The target was coenzyme PQQ synthesis protein D (PqqD) from Acidaminococcus.

Target sequence: MKKEKENYLDRIPCHTSGYRWTRDEGGLVTIHVVHRGFFARLAQDFFNRPSVSHIDLDAFGSALWLSMDGKKNVGDLAQMMESRFGKQVYPLYERLIVFLQMLVQQQFITWKKI

Starting antibody Fv, with each chain numbered sequentially: VH: QVQLQQSDAELVKPGASVKISCKASGYNFGFSLMHWVKQKPEQGLEWIGYIDLGDGDTKYNEKFKGKATLTADKSSSTAYMQLNSLTSEDSAVYFCKMGPLDYWGQGTTLTVSS VL: DIVMTQSQKFMSTSLGNRVSVTCKASQNIRKHVAWFQQKPGQSPKTLIYSASYRASGVPDRFTGSGSGTDFTLTINNVQSEDLAEYFCQQYKSAPVTFGGGTKLEIK

Folding the sequences together gives this model.
Amino acid sequence: MKKEKENYLDRIPCHTSGYRWTRDEGGLVTIHVVHRGFFARLAQDFFNRPSVSHIDLDAFGSALWLSMDGKKNVGDLAQMMESRFGKQVYPLYERLIVFLQMLVQQQFITWKKI
Amino acid sequence: QVQLQQSDAELVKPGASVKISCKASGYNFGFSLMHWVKQKPEQGLEWIGYIDLGDGDTKYNEKFKGKATLTADKSSSTAYMQLNSLTSEDSAVYFCKMGPLDYWGQGTTLTVSS
Amino acid sequence: DIVMTQSQKFMSTSLGNRVSVTCKASQNIRKHVAWFQQKPGQSPKTLIYSASYRASGVPDRFTGSGSGTDFTLTINNVQSEDLAEYFCQQYKSAPVTFGGGTKLEIK
């Protein structure tokens, strides 16, 4: 079995191209998800559904998102989060990994290729 | 946690300029916004602007354009605010502040003797 | 500019009571609101951000609520150290703007 935990810290997360995001005047991030495609257009045209969803990140998620420069690995991000927030971010690695996995599942981030 | 240490109180003559510093000790976090806020005695808080410590981008309250100039030194995690052409209306306490979770600086009292 | 209005400039209460400080935005700002406490001679301290998230080290007797235009800071079980001025702030759009403040007095 691979050492998934150790390998995970060396991975480099990158923002998925094509997802727009904004930073409010307090530095908090919102990801804008545009609903597209044939069935999404039908829902918009016939069911008056919204064409954009907003995913608001809290202070920790926003700082993490903004720290992803395509160069920092997960270990670097963990160190930066601990430096910025101290005890507020504990349990650090559990929270970080779960959050990153959710971002991957939602396709908001990808992993840099070796 | 991040601490913001501002420079000492200033007593200056009308027409002069001052440069107030705000050092973010405890980490080097280059993509946070550093906000500057003015408070006069018995009056509310007034936003001057911010500087992005990562790339140096600034945003000013239109009221303070030409009065205030915001700069930063990323390597020392220090932000600066220069106030020009001082008048008695500039006498106030000036605060620096990072994001919503961070502490405010201790404040720098500026007295313009007229 | 988005105007933040705190209609009550002064409030008086007794120890142990519950008090609510209100703030109204001139336009919809969703949840882009923070609350600050400022004691005499001190710098402001962040209590609440994103309308309802409590900042680190802030007692859980401080709660924030609201969305859109109407926001409330609630202080339960008021303590003597809560003697302070309370400000709301919007950070949805520049210029960032503050409410005029509400001074809480303890009888």

The structures and binding effects described here were computed rather than measured, and are best read as plausible estimates.

The first design changed heavy Ser32 to Ala, in CDR-H1, and ranked better than the starting antibody. The serine had formed a hydrogen bond with Arg84 on a helix of the target, whereas the alanine only grazed that residue. Elsewhere, light Ser56 gained a hydrogen bond to target Gln88. The local contacts did not explain the improvement, although a small shift in how the antibody sat may have outweighed the lost bond. This design became the reference, the best so far and the basis for subsequent mutations.

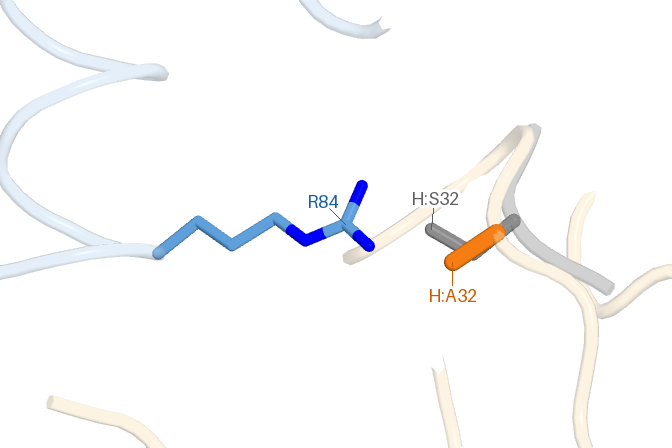
Heavy Ser32 to Ala beside target Arg84, with the old side chain in gray, the new one in orange and the target in blue. These views use one predicted model apiece and draw its polar contacts as dashes; the text follows the consensus of the predictions, so the two can differ.

Mutating heavy Tyr50 to Leu, in CDR-H2, was predicted to weaken binding. The tyrosine had donated a hydrogen bond to Glu25, which lies in a turn between two strands of the target. Leucine is shorter and has no polar group to offer a carboxylate, and it hardly reached the glutamate. Heavy Lys59 now packed against target Glu25, but this apparently did not make up for the loss, and the reference was unchanged.

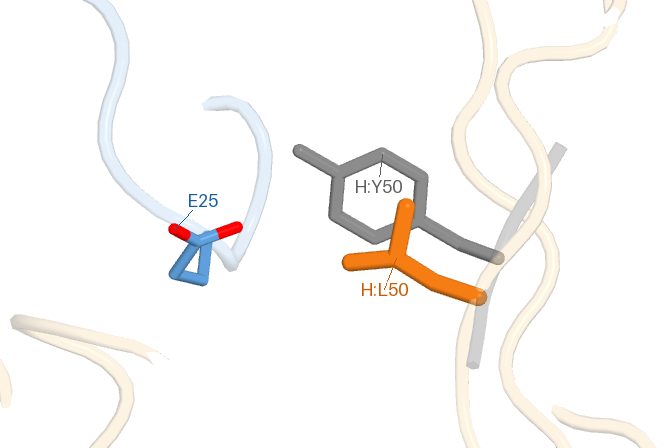
Heavy Tyr50 to Leu, shown with target Glu25.

Heavy Gly99 to Gln, in CDR-H3, was strongly disfavored by the calculation. The glycine had made only glancing contact with target Arg84, and the mutant could not be placed on the target with confidence, so no new contacts could be read. A long glutamine side chain may have been hard to accommodate so close to the target surface. The glycine was retained.

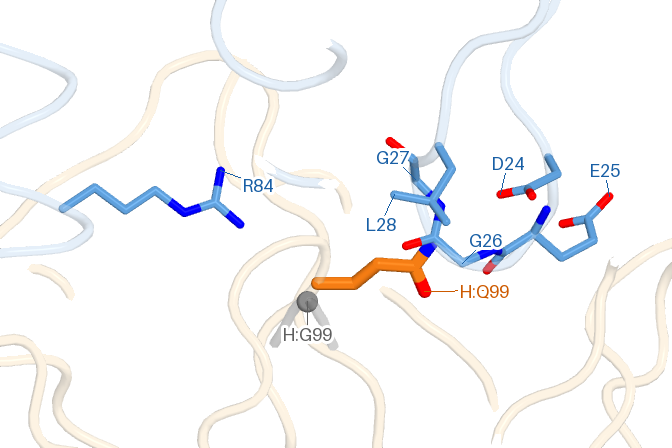
Heavy Gly99 to Gln overlaid on the earlier pose, with target Asp24 through Leu28 and Arg84.

With light Tyr49 changed to Phe, computed binding fell sharply. This framework tyrosine had rested against target Leu28, Asp58 and Ala59 while hydrogen bonding to the backbone of Ala59. Phenylalanine keeps the ring and lacks only the hydroxyl, yet no reliable pose was found. The hydroxyl therefore seemed to fix the ring against the start of the target helix, and the mutation was discarded.

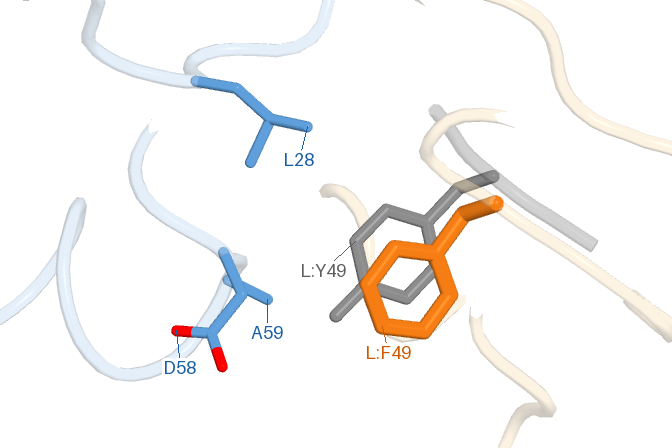
Light Tyr49 to Phe among target Leu28, Asp58 and Ala59.

The design carrying heavy Pro100 to Leu, in CDR-H3, came out far behind the reference and was dropped. The proline had packed against target Leu28, while the position of the mutant on the target was uncertain. Both residues are hydrophobic, but proline is compact and restrains the backbone. Leucine may have loosened this short loop or demanded more room than the surface allowed.

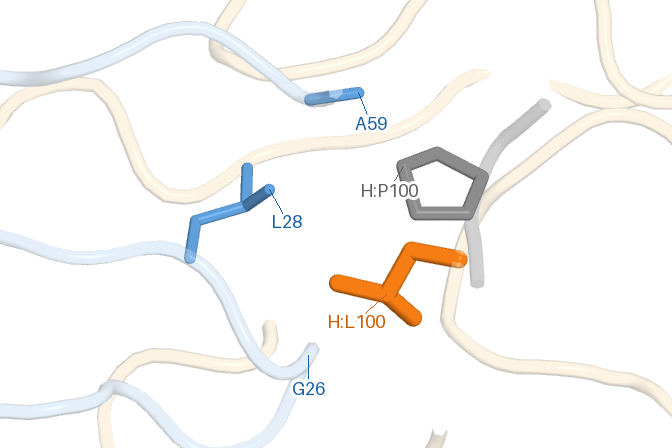
Heavy Pro100 to Leu superimposed on the earlier pose, near target Gly26, Leu28 and Ala59.

A design combining light His32 to Asn with light Tyr49 to Trp ranked much worse. In the reference, the CDR-L1 histidine lay against target Asp24 and hydrogen bonded to it, while the tyrosine bound the backbone of target Ala59. The double mutant gave no dependable pose, and the blame could not be divided. Tryptophan, like phenylalanine, lacks the tyrosine hydroxyl, and asparagine lacks the histidine ring, so either site could have suffered. Neither mutation was kept.

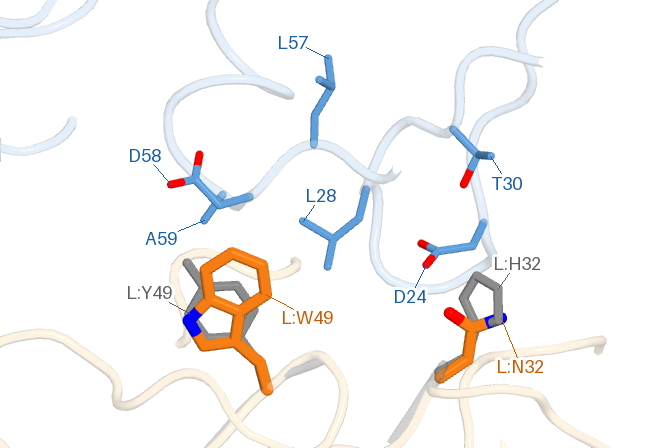
Light His32 to Asn and light Tyr49 to Trp overlaid on the earlier pose, with target Asp24, Leu28, Thr30 and Leu57 through Ala59.

Changing heavy Leu33 to Phe, in CDR-H1, lowered computed binding substantially. The leucine had packed against Arg23 on a target strand. Aromatic rings can stack well on arginine, but here the complex could no longer be modelled with confidence. The larger, more rigid ring may have crowded the adjacent target turn, and leucine stayed in place.

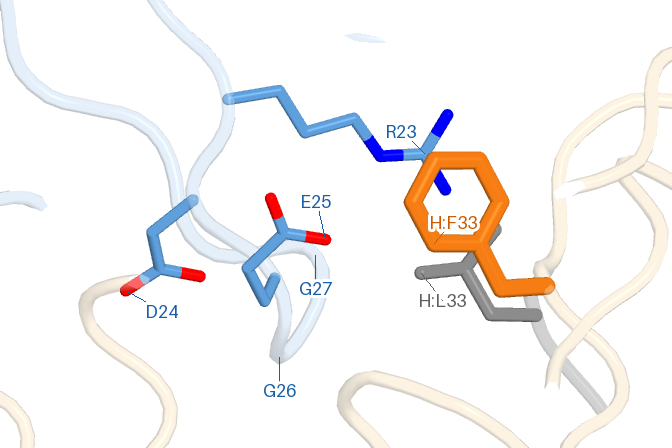
Heavy Leu33 to Phe next to target Arg23 through Gly27.

The antibody with light Tyr53 mutated to Gln, in CDR-L2, was predicted to bind more weakly. The tyrosine had lain against Asp58 in a target loop, whereas the glutamine made no persistent contact. Heavy Leu101 also lost its packing on target Phe60, and light Ser56 lost its hydrogen bond to target Gln88. The broad ring probably steadied this side of the interface in a way that a flexible amide could not. The reference stood.

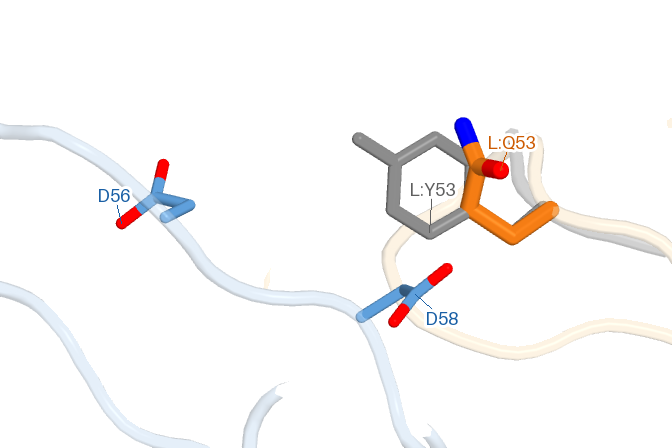
Light Tyr53 to Gln, shown with target Asp56 and Asp58.

Returning heavy Ala32 to Ser while changing heavy Met98 to Leu, in CDR-H3, was heavily disfavored. Both the alanine and the methionine had only brushed target Arg84, and the new design had no well-defined pose. Because the starting antibody had formed a defined interface with serine, suspicion fell mainly on the branched leucine, which may fit the base of the loop less well than flexible methionine. It was not tested alone on the reference, however, and both mutations were set aside.

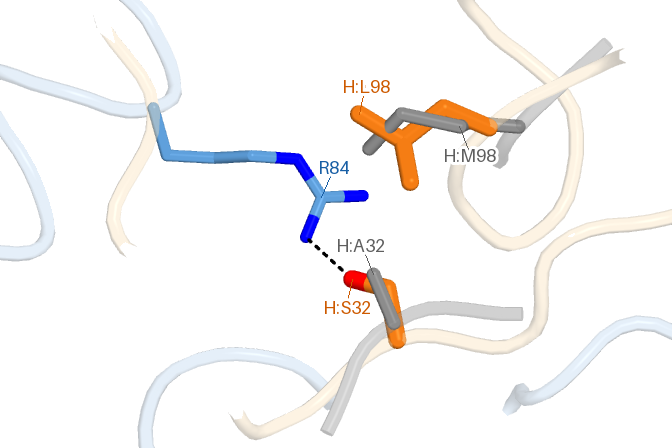
Heavy Ala32 to Ser and heavy Met98 to Leu around target Arg84.

Heavy Tyr50 to Phe ranked far below the reference and was not adopted. The mutation removed the hydroxyl that had bonded to target Glu25, and the prediction did not settle on a trustworthy complex. Together with the leucine result, this suggested that hydrophobic bulk, even an aromatic ring, could not substitute for the hydrogen bond. The contacts did not show why phenylalanine fared worse than leucine.

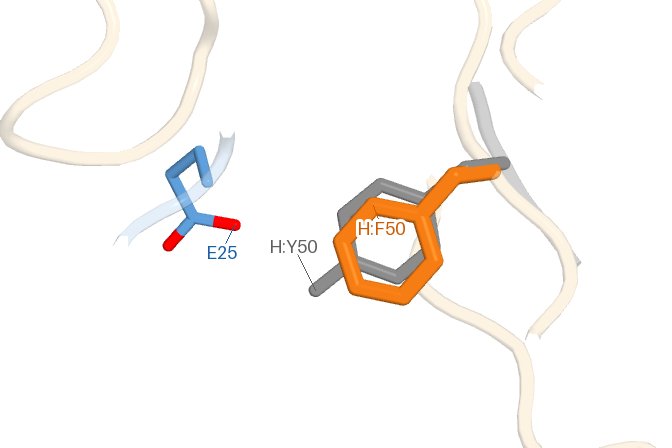
Heavy Tyr50 to Phe beside target Glu25.

When light Tyr91 was changed to Asn, in CDR-L3, computed binding rose markedly. The tyrosine had packed against target Asp24, Glu25, Gly26 and Leu28. Asparagine covered only Glu25 and Gly26 but preserved the main-chain hydrogen bond with Glu25. Across the interface, heavy Gln1 gained a backbone hydrogen bond with target Ser83, and heavy Phe29 came to rest on target Lys72 and Asp76. In exchange, the salt bridges from heavy Asp52 to target Arg23 and from heavy Asp102 to target Arg84 were lost, as was the packing of heavy Pro100 on target Leu28. Removing the bulky ring may have let the antibody settle more favorably against the helix bearing target Asp76 and Ser83. This design became the reference.

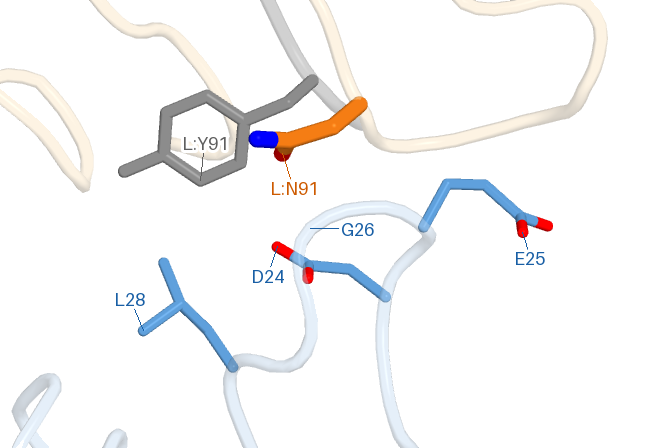
Light Tyr91 to Asn with target Asp24, Glu25, Gly26 and Leu28.

The pairing of heavy Gly54 to Glu with light Ala94 to Ser came out ahead in the prediction. The CDR-H2 glycine had had no stable contact, while the glutamate formed a salt bridge with target Lys72, despite also approaching the like charge of target Asp69. In CDR-L3, the alanine had packed on target Glu25, which the serine scarcely met. Heavy Pro100 regained target Leu28 and heavy Tyr103 bonded to target Gln88, while heavy Leu33 lost its packing on target Arg23 and heavy His35 its bond to the target Glu25 backbone. The salt bridge was a plausible contributor, but neither mutation was tested alone. Both were carried into the new reference.

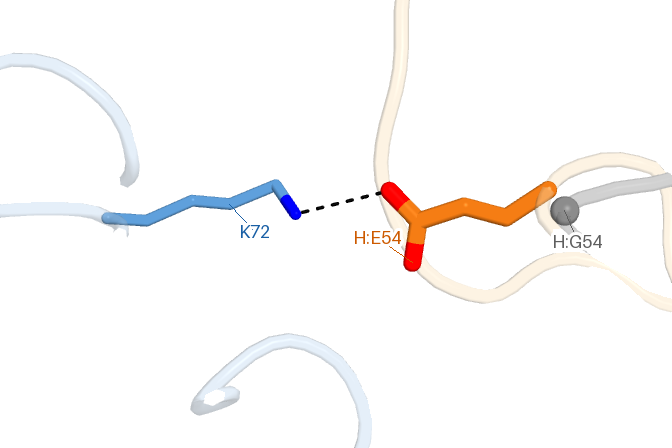
Heavy Gly54 to Glu, shown with target Lys72.

Heavy Gly99 to Thr left computed binding essentially unchanged. Where the glycine had just skimmed target Gly26, the threonine hydrogen bonded to its backbone, but neighboring heavy Pro100 lost its packing on target Leu28. The gain and loss may have cancelled. The position thus seemed to admit a short side chain more readily than glutamine, although the two were tried on different references. Glycine was kept.

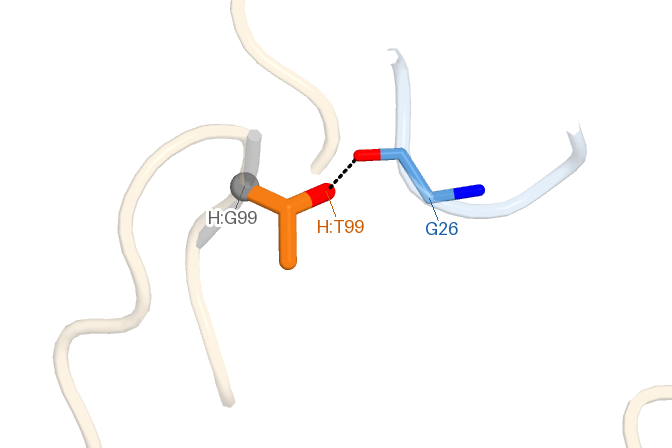
Heavy Gly99 to Thr beside target Gly26.

Replacing light Val96 with Phe, in CDR-L3, was predicted to weaken binding greatly. The valine had packed against target Glu25. In the mutant the antibody took up a different pose, with the phenylalanine against Glu4 and Glu6 near the target's N terminus. The ring was probably too large for the space beside the turn, so its new contacts reflected displacement from the original site. The reference was retained.

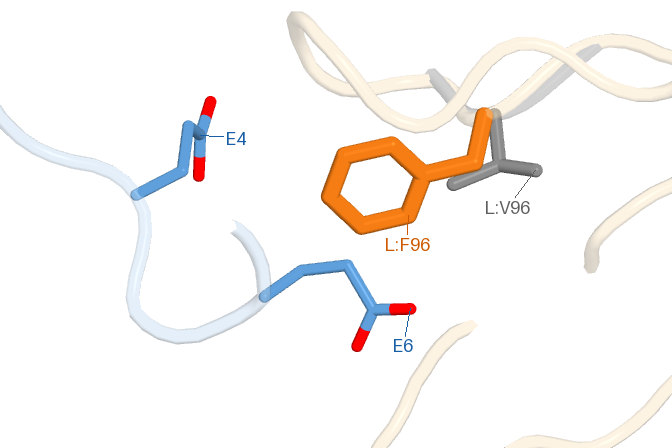
Light Val96 to Phe with target Glu4 and Glu6, the earlier antibody overlaid on the new pose.

A design with heavy Phe29 to Arg and light Ser56 to Glu fell well behind the reference. The CDR-H1 phenylalanine had spread across target Lys72, Asp76, Gln79 and Met80, with its backbone bonded to target Arg84. Arginine kept only marginal contact with target Lys72 and Met80. In CDR-L2, the glutamate still packed on target Gln88 but lacked the serine's hydrogen bond. Heavy Gln1 also lost its bond to target Gln88, and heavy Tyr27 and Phe31 lost packing on target Arg84 and Gly27, respectively. Replacing a well-packed ring with a positive charge near a lysine was plausibly costly, but the two effects could not be separated, and neither mutation was kept.

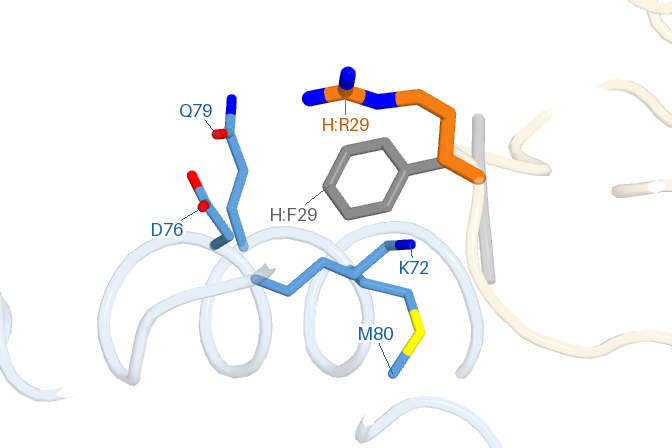
Heavy Phe29 to Arg among target Lys72, Asp76, Gln79 and Met80.

Light Val96 to Pro also ranked far worse and was rejected. Proline packed on target Glu25 as valine had, so the local contact did not account for the result. Heavy Leu33 regained target Arg23, but heavy Tyr27 left target Arg84 and heavy Phe29 left target Lys72 and Asp76. Proline may have reshaped CDR-L3 and shifted the whole antibody. Given the phenylalanine result, this position appeared sensitive to both size and backbone geometry.

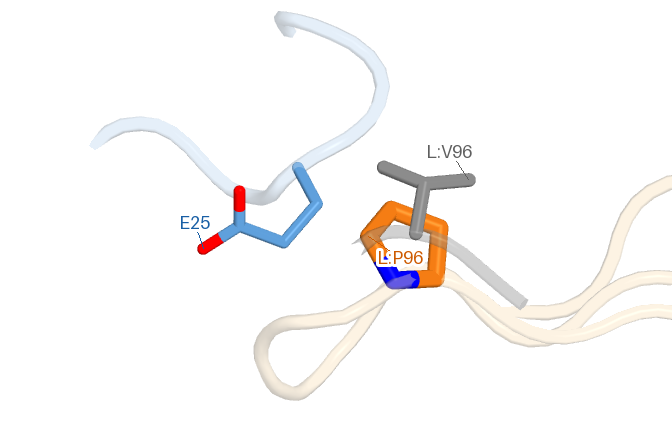
Light Val96 to Pro next to target Glu25.

Computed binding dropped steeply with heavy Tyr50 changed to Arg. In this reference the tyrosine hydrogen bonded to both Arg23 and Glu25 of the target. Arginine formed a salt bridge with the glutamate but brought its positive charge close to target Arg23. Heavy Phe31 gained packing on target Ser67 and heavy Leu33 on target Arg23 and Glu25, while heavy Gln1 lost its bond to target Ser83 and heavy Phe29 lost target Lys72 and Asp76. A neutral hydroxyl, able both to donate and to accept hydrogen bonds, seemed to suit these opposite charges better than leucine, phenylalanine or arginine. Tyrosine remained.

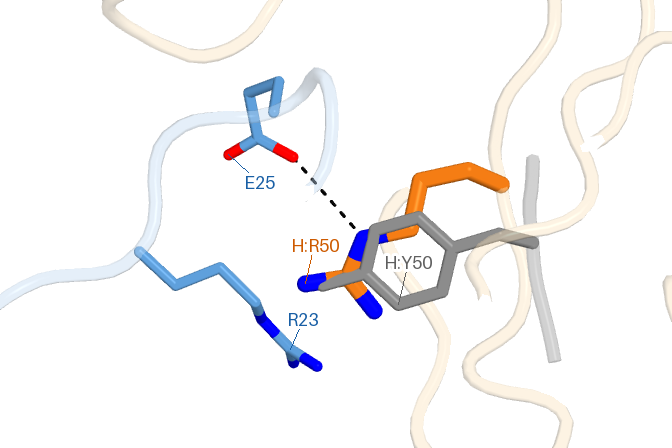
Heavy Tyr50 to Arg with target Arg23 and Glu25.

The combination of heavy Tyr27 to Lys and heavy Phe31 to Leu, both in CDR-H1, was strongly disfavored. The tyrosine had packed on target Arg84, whereas the lysine only grazed target Ser83. The phenylalanine had packed against target Arg23, Gly27 and Leu66, with backbone bonds to target Ser67 and Arg84. Of these, leucine kept only the Leu66 packing and the Arg84 bond. Heavy Asn28, Leu33 and His35 gained contacts, but heavy Gln1 and Gly26 lost their bonds to target Ser83, and heavy Phe29 left target Lys72. Losing both rings probably loosened the loop's hold, though their separate contributions were unknown. Neither mutation was adopted.

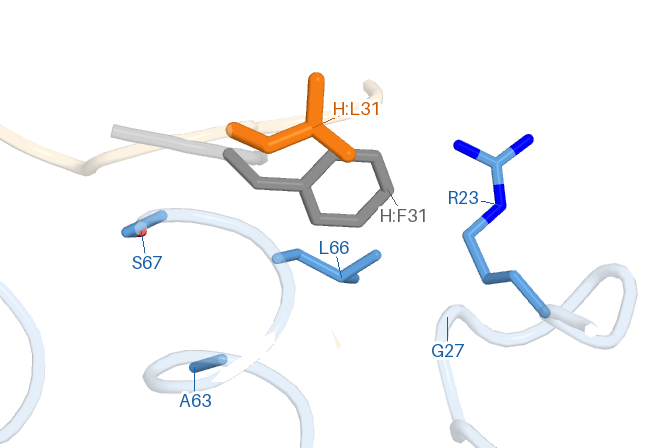
Heavy Phe31 to Leu among target Arg23, Gly27, Ala63, Leu66 and Ser67.

The best design overall carried heavy Ser32 to Ala, heavy Gly54 to Glu, light Tyr91 to Asn and light Ala94 to Ser. It had a confidently modelled interface and was predicted to bind much more tightly than the starting antibody.

Final sequence: VH: QVQLQQSDAELVKPGASVKISCKASGYNFGFALMHWVKQKPEQGLEWIGYIDLEDGDTKYNEKFKGKATLTADKSSSTAYMQLNSLTSEDSAVYFCKMGPLDYWGQGTTLTVSS VL: DIVMTQSQKFMSTSLGNRVSVTCKASQNIRKHVAWFQQKPGQSPKTLIYSASYRASGVPDRFTGSGSGTDFTLTINNVQSEDLAEYFCQQNKSSPVTFGGGTKLEIK

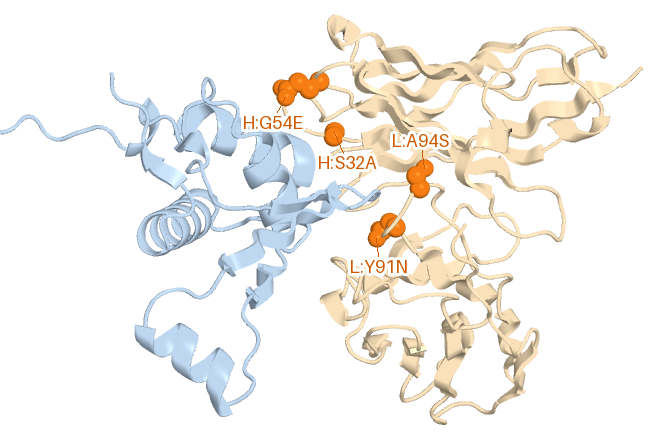
The complete final complex, with the target in pale blue, the antibody in pale orange and the mutated side chains as orange spheres.

Taken together, the predictions favored an antibody that held the target's turn at Glu25 while lying closely against the neighboring helices. At the turn, they favored tyrosine at heavy 50 to bridge target Arg23 and Glu25, with heavy Lys59 supplying the countercharge to the glutamate. Compact side chains were preferred around it, namely asparagine at light 91, valine at light 96, leucine at heavy 33 and glycine or threonine at heavy 99.

Around target Leu28, Asp58 and Ala59, the calculation favored proline at heavy 100 and tyrosines at light 49 and 53, with the light 49 hydroxyl bound to the target backbone. Along the helices from target Leu66 to Arg84, the preferred design used aromatic rings at heavy 27, 29 and 31 and alanine at heavy 32, with glutamate at heavy 54 facing target Lys72. Support for the rings and the glutamate came only from paired mutations. The changes to avoid, according to the predictions, were removing the hydroxyl at heavy 50 or light 49, adding bulk near the turn, placing positive charge beside target Arg23, and exchanging proline in or out at light 96 or heavy 100.